The binder covers one continuous face of the target, made of two neighboring helices and the small two-stranded sheet that joins them. The helices offer a greasy patch edged with acidic and basic side chains. The sheet offers an exposed strand edge, where a binder strand can pair, and beside it a greasy, partly aromatic surface. The target is probable prefoldin subunit 6 from Tetranychidae, a part of prefoldin, the chaperone that passes unfolded proteins to a larger folding machine. Everything reported here about structure or binding was calculated; none of it was measured at the bench.

Target sequence: MESKNMSTKLADEIAKFNNLQKEYQKVCTTHQQLDEQLNENKIVKQEFDLLDESSAVYKLIGPALIKQELKEAKDNVQNRIKYISTEMKKQEELLKRIEKQQLEQKEVIGKLQKQG
Starting binder, a 66-residue minibinder: SSFPANARILWPSGESGDENVVFVVIPDEALEALGSPEDEEELLREIAPLVLAMMRRRMRRMRRLQ

Co-folded model of the target and the binder:
């Protein structure tokens, strides 16, 4: 019994750290996906900003391509950019919280290692 | 080829409820080559299924990455 409870507790705290690392990586992956989407939408916005009234823009609605006013198409893409940017900020704040939890967990593990 | 030269398909990616957004841009020179609104409507009917298939393929790829 003498060192078994401490060894089990150290293993539990290491497992918590590993789970934080897994969650960190998941959030990084989500953030990268949002960044790619943001860039794609910015490219679309740049294309729309270069168009004049002579170009026709169509939106796929169900099985059909329906002609759209250029202003409405631009607004659609700008709203998507704002949404994606907001979601990216949420992921960035989550990363900061996980980093703090990882640092706190490292301290806990370090204290347990000094005891054993 | 039924897909007009210099036409572009624009993919403003992102999750949006049930709506998946795809824009098709047909430049002036391609529209002028058609010559009439009836020809434009026929072109749109021909390419819409292709655009829909491309959108569905792209959505399956995006879903698997999640």
């Amino acid at each position: 019994m003498e060192s078994k409870n401490m060894s089990t507790k150290l293993a539990d705290e290491i497992a918590k750290f590993n789970n934080l690392q897994k969650e960190y990586q998941k959030v990084c992956t989500t953030h990268q996906q949002l960044d790619e989407q943001l860039n794609e939408n910015k490219i679309v916005k740049q294309e729309f900003d270069l168009l004049d009234e002579s170009s026709a823009v169509y939106k796929l609605i169900g099985p059909a391509l329906i002609k759209q006013e250029l202003k409405e198409a631009k607004d659609n893409v700008q709203n998507r950019i704002k949404y994606i940017s907001t979601e990216m900020k949420k992921q960035e704040e989550l990363l900061k919280r996980i980093e703090k939890q990882q640092l706190e967990q490292k301290e806990v593990i370090g204290k347990l290692q000094k005891q054993g | 080829s039924s897909f007009p030269a210099n036409a572009r398909i624009l993919w403003p990616s992102g999750e949006s409820g049930d709506e998946n957004v795809v824009f098709v841009v047909i430049p002036d020179e391609a529209l002028e080559a058609l010559g009439s609104p009836e020809d434009e409507e026929e072109l749109l009917r021909e390419i819409a299924p292709l655009v829909l298939a491309m959108m569905r393929r792209r959505m399956r790829r995006m879903r698997r990455l999640q």

In the starting model, the binder's second strand (V21 to I26) paired with target strand A56 to L60, and F23 sat between the sheet and the helices, against F48, V57, K59, A73, N76 and V77. The binder's first strand and the loop after it ran along the target helices, with L10 on V44, E47 and F48. Its second helix laid L44, I47, A48, L52 and M55 over Y58, L60 and L65 of the sheet. Each candidate below was made from the best design so far and compared with it.

The first candidate carried P12S, at the end of the binder's first strand. P12 had rested against V77 and R80 of the target, and its backbone hydrogen-bonded to R80. Predicted binding was improved, and this became the best design so far. S12 hydrogen-bonded to N41 and R80, so the likely benefit is a polar side chain facing polar neighbors.

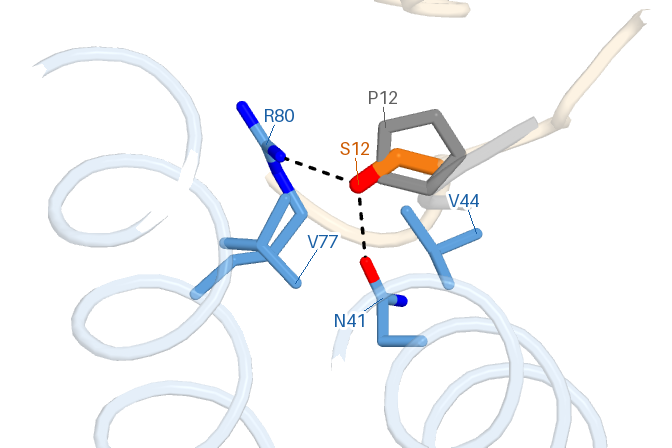
Close-up of P12S, with the old side chain in gray, the new one in orange and target residues N41, V44, V77 and R80 in blue. Throughout, dashed lines are the polar contacts of just the one model drawn; a bond that most other predictions lack is treated as absent in the text.

Next came V25E, in the middle of the pairing strand, where V25 had leaned on target L51. The edit came out behind in the prediction, and the best design so far stood. E25 still reached L51 and added a hydrogen bond to S55, but a charged side chain probably suits this mostly greasy pocket less well than valine.

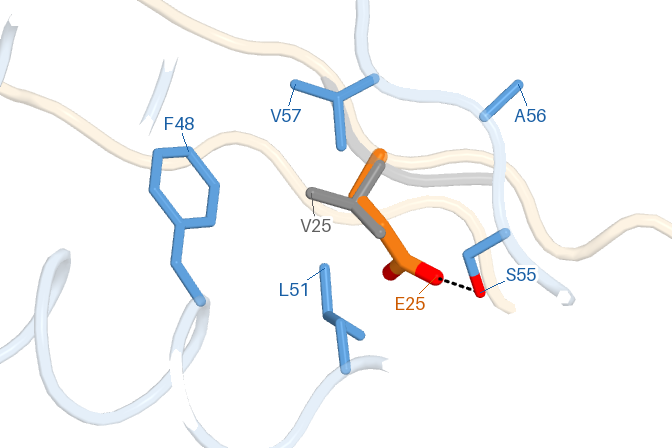
Close-up of V25E beside target residues F48, L51, S55, A56 and V57.

Another candidate combined L10M, E15D, V25G and V51A. L10 covered V44, E47 and F48; E15, in the loop, formed a salt bridge with R80; V25 touched L51; and V51, on the second helix, only grazed L60 and L65. The set was predicted to be strongly deleterious and was not kept. M10 held all of leucine's contacts, while D15 lost the salt bridge and G25 kept only slight contact. Those two losses are plausible causes, but the edits were not separated.

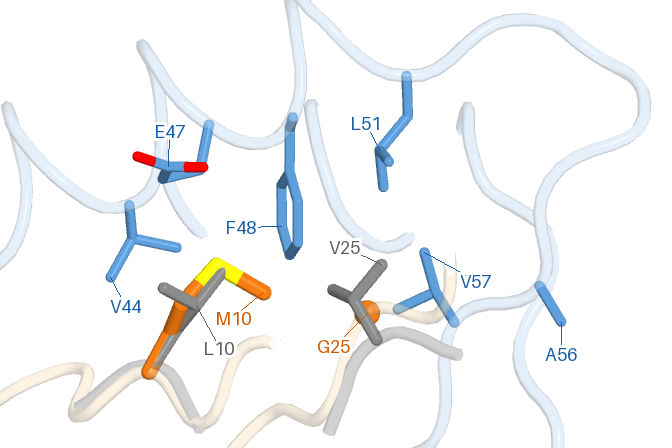
Close-up of L10M and V25G beside target residues V44, E47, F48, L51, A56 and V57.

A48I enlarged a small residue on the binder's second helix, one that sat directly on target L65. Predicted binding was reduced, and the edit was dropped. I48 still met L65, but binder residues L44 and I47 lost their contact with it, and I26 lost Y58. The extra bulk may have pushed its neighbors away.

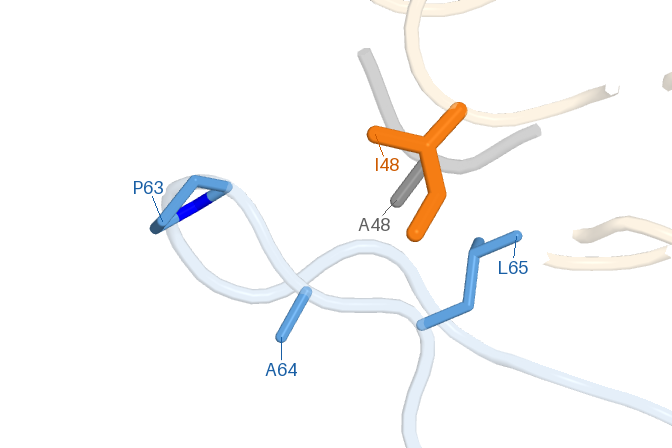
Close-up of A48I beside target residues P63, A64 and L65.

I26T changed the end of the pairing strand. I26 paired through its backbone with A56 and laid its side chain on the ring of Y58. The edit came out far behind in the prediction, so the best design so far did not change. T26 kept the backbone pairing but lost Y58. A smaller, more polar side chain probably offers that aromatic ring too little greasy surface.

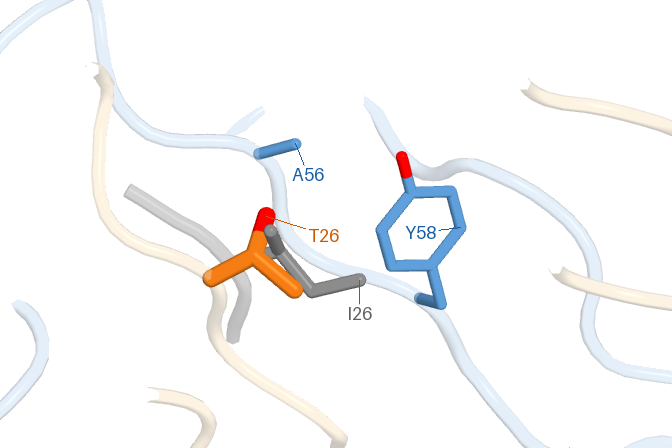
Close-up of I26T beside target residues A56 and Y58.

The next candidate brought V21K, V22L, F23I and L44D together. V21 touched K59 and R80, V22 paired through its backbone with L60, F23 filled the space among F48, V57, K59, A73 and V77, and L44 lay on Y58 and L65. Predicted binding was greatly reduced, and none of the four was carried forward. The model could not place the new residues against the target with confidence, so there are no contacts to interpret. Putting a positive K21 near K59 and R80 is one likely problem, though the blame cannot be divided.

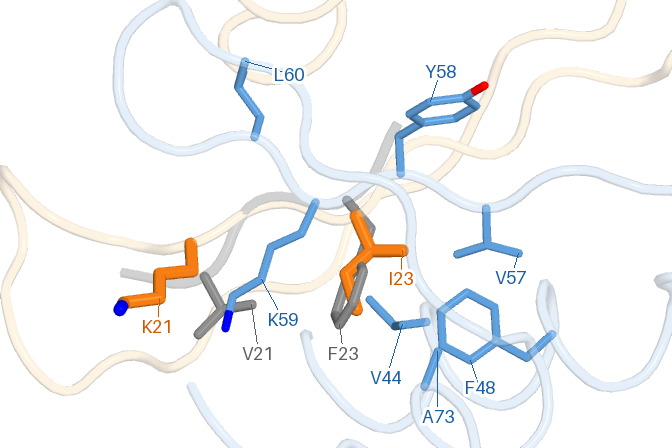
Close-up of V21K and F23I beside target residues V44, F48, V57, Y58, K59, L60 and A73.

R8I, E19I, V51I and R58Y were then tried as a group. R8 and R58 formed salt bridges with the target's E47 and E40; E19 had no lasting contact, and V51 was at the fringe near L60 and L65. The group was predicted to be deleterious and was set aside. I8 was left with only a slight touch on E47, and Y58 of the binder found no stable partner. S12 also lost its hydrogen bonds to N41 and R80. Giving up two opposite-charge pairs is a reasonable explanation, but not a proven one.

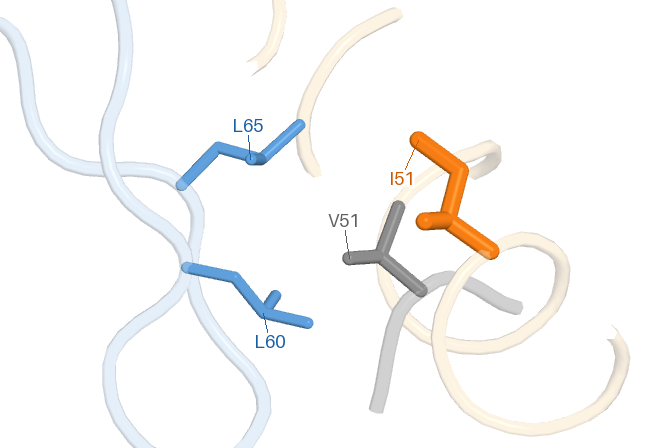
Close-up of V51I beside target residues L60 and L65.

S13P altered the loop after the first strand. S13 hydrogen-bonded to the target's E40, and its backbone did the same with N41. The edit came out ahead in the prediction and was carried forward. P13 kept the backbone bond to N41 and lay against Q37 and E40. Its larger, less polar side chain probably gained more from that contact than the serine's hydrogen bond had given.

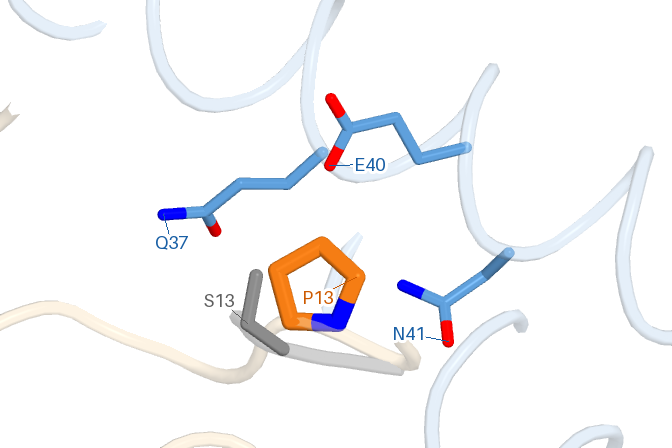
Close-up of S13P beside target residues Q37, E40 and N41.

A candidate with V21F, L31N, L44D and L52F followed. V21 touched K59 and R80, L31 on the first helix sat close to A56 and Y58, L44 covered Y58 and L65, and L52 rested on L60. Predicted binding was much reduced, and the best design so far was retained. F21 held the same two contacts as valine, and N31 gained a side-chain hydrogen bond to the backbone of S54. D44, however, lost Y58, and F52 lost L60. An acidic residue in place of a greasy one at position 44 is a likely cost, though not one shown in isolation.

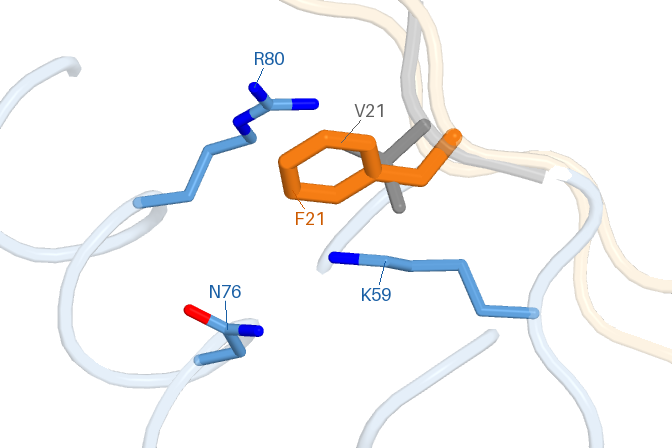
Close-up of V21F beside target residues K59, N76 and R80.

A48R returned to the alanine on target L65. It was predicted to be strongly deleterious and was rejected. R48 reached P63 instead, touching it and hydrogen-bonding to its backbone, while the contact with L65 disappeared. As with isoleucine, the space over L65 seems too tight for a larger side chain, and here the newcomer was also charged.

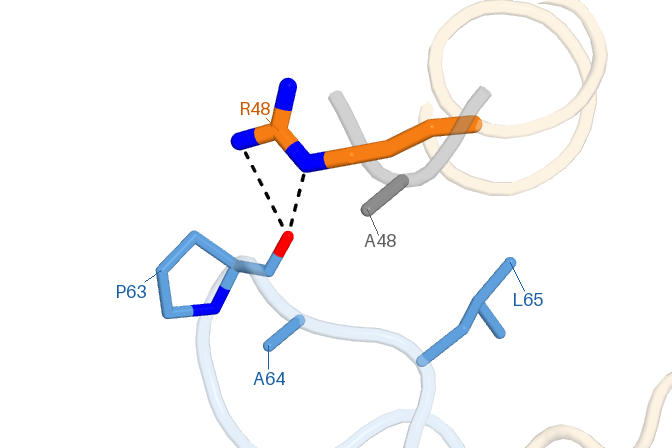
Close-up of A48R beside target residues P63, A64 and L65.

V51A tested, on its own, a residue that had only a slight touch on L60. Predicted binding was essentially unchanged, and the best design so far stayed in place. A51 touched L60 just as lightly. With so little contact at stake, trimming the side chain probably cost little.

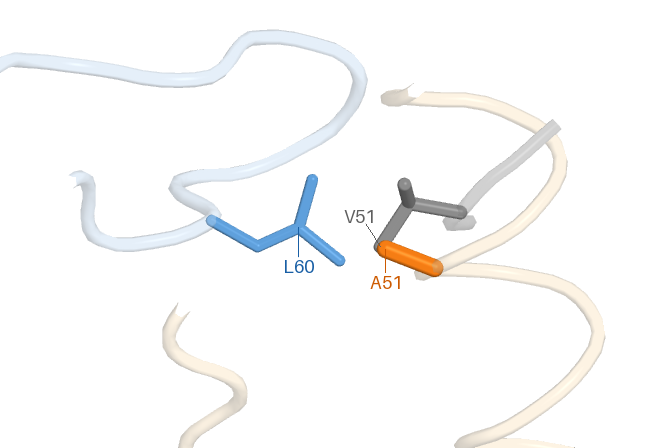
Close-up of V51A beside target residue L60.

The next candidate joined E15L, V21Q, I47L and L65A. By now E15 merely brushed Q37 and Y83; V21 lay on K59 and R80; I47 sat on the target's L65; and the binder's own L65 touched nothing steadily. Together the edits were predicted to be beneficial, and all four were carried forward. L15 settled on Y83, and Q21 kept K59 and R80 while adding hydrogen bonds to K59 and N76. L47 touched L65 more lightly than isoleucine had, and A65 remained without a contact. The polar Q21 among polar neighbors is a likely contributor, but the gain belongs to the group.

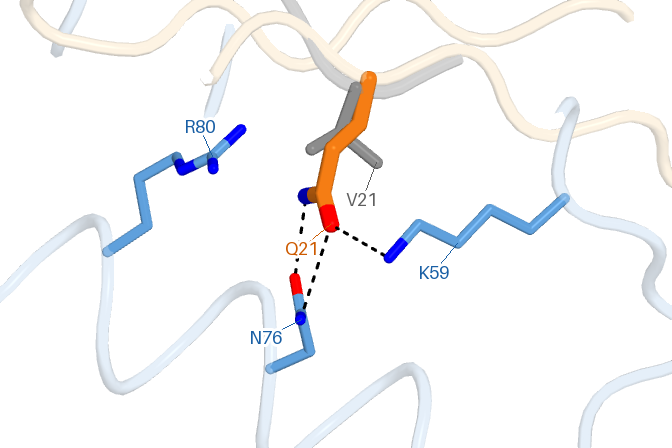
Close-up of V21Q beside target residues K59, N76 and R80.

R8F, P13N, E19I and N20F were introduced together. R8 had its salt bridge with E47, P13 covered Q37 and E40, the backbone of E19 hydrogen-bonded to R80, and N20 came near R80 without settling on it. The combination came out far behind in the prediction and was discarded. N13 kept Q37 and the backbone bond to N41 but lost E40; I19 lost its bond to R80; F8 gave up the salt bridge for slight touches on E47 and L51; and F20 found no stable contact. Swapping a charged R8 for a greasy residue beside an acidic one may have hurt, but any of the four could share the cost.

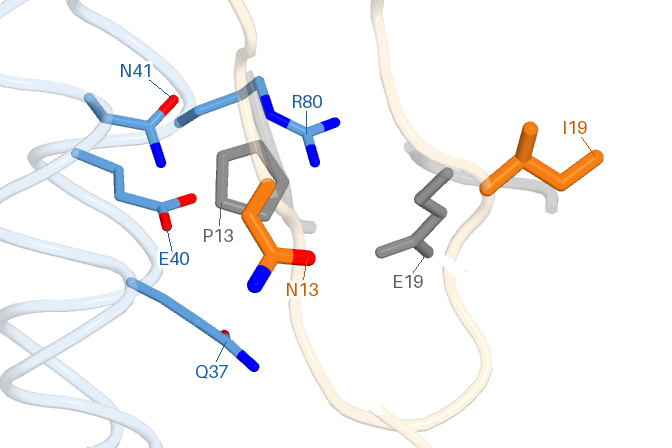
Close-up of P13N and E19I beside target residues Q37, E40, N41 and R80.

L52R was tried alone on the second helix, where L52 rested on L60. The prediction was neutral, so the best design so far was kept. R52 still lay on L60. Arginine is long and partly greasy, which probably let it replace leucine there.

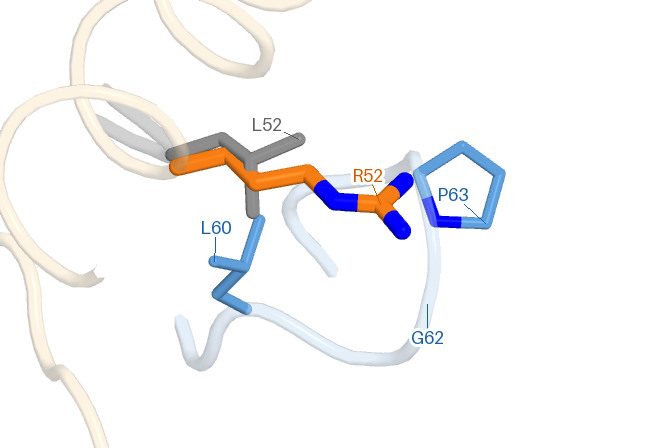
Close-up of L52R beside target residues L60, G62 and P63.

Another group held S2P, D28K, V51A and L52R. S2 touched nothing steadily; D28, at the start of the first helix, lay on S54 and paired with it through its backbone; V51 grazed L60, and L52 covered it. Predicted binding was improved, and the whole group was carried forward. K28 lay against D52 and S54, with a backbone hydrogen bond to S55. A51 now rested on L60, and R52 covered L60 and P63 and hydrogen-bonded to the backbone of P63. V51A and L52R had each been neutral alone, so D28K is a natural suspect, with its positive charge next to the acidic D52. Still, S2P or a combined effect cannot be excluded.

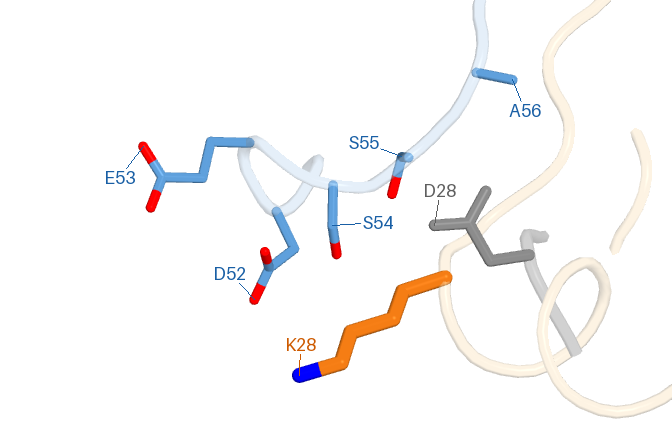
Close-up of D28K beside target residues D52, E53, S54, S55 and A56.

F23E replaced the aromatic residue at the center of the pairing strand, which was resting on F48, K59 and V77. Predicted binding was reduced, and the best design so far was left as it was. E23 touched F48, Y58 and K59 but lost V77, and S12 and Q21 lost their hydrogen bonds to N41 and N76. Being near the positive K59 evidently did not compensate, probably because an acidic side chain fits poorly between greasy residues.

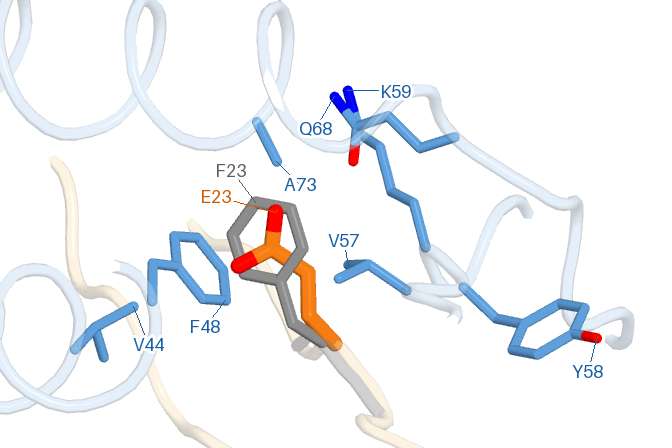
Close-up of F23E beside target residues F48, V57, Y58, K59 and A73.

The overall best was therefore the candidate that brought in S2P, D28K, V51A and L52R on top of the edits kept earlier. Its predicted binding was far better than that of the starting design, and its modelled interface was confident.

Best design overall: SPFPANARILWSPGLSGDENQVFVVIPKEALEALGSPEDEEELLRELAPLARAMMRRRMRRMRRAQ

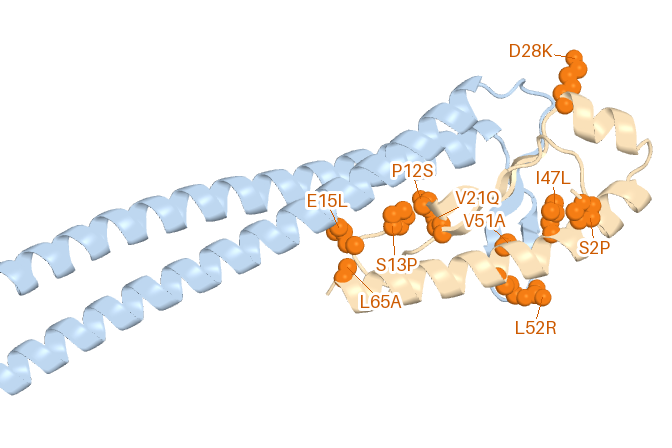
The whole final complex, with the target in pale blue, the binder in pale orange and the side chains that differ from the start shown as orange spheres.

For this target, the predictions favor a binder strand paired with A56 to L60, with greasy side chains at its core. I26 on Y58 had the clearest support, since threonine alone was costly. F23 and V25 should also stay greasy, because a glutamate at either one reduced predicted binding. Position 21, at the polar end of the strand, accepted glutamine within a successful group, while lysine and phenylalanine appeared only in groups that failed.

On the second helix, the predictions favor keeping position 48 small: both isoleucine and arginine did worse there, each tested alone. L44 is best left greasy, although aspartate was only ever tried in company. Positions 51 and 52 are more forgiving, as alanine and arginine respectively were neutral alone and fit within a successful group.

Along the target helices, serine at 12, near N41 and R80, and proline at 13, on Q37 and E40, each helped on their own. Leucine at 15 against Y83 and lysine at 28 beside D52 are promising, but both arrived in groups. It is also prudent to keep R8 and R58 near the acidic E47 and E40, though their replacements were never tested singly. Above all, the predictions advise against putting charge into the greasy center or bulk over L65.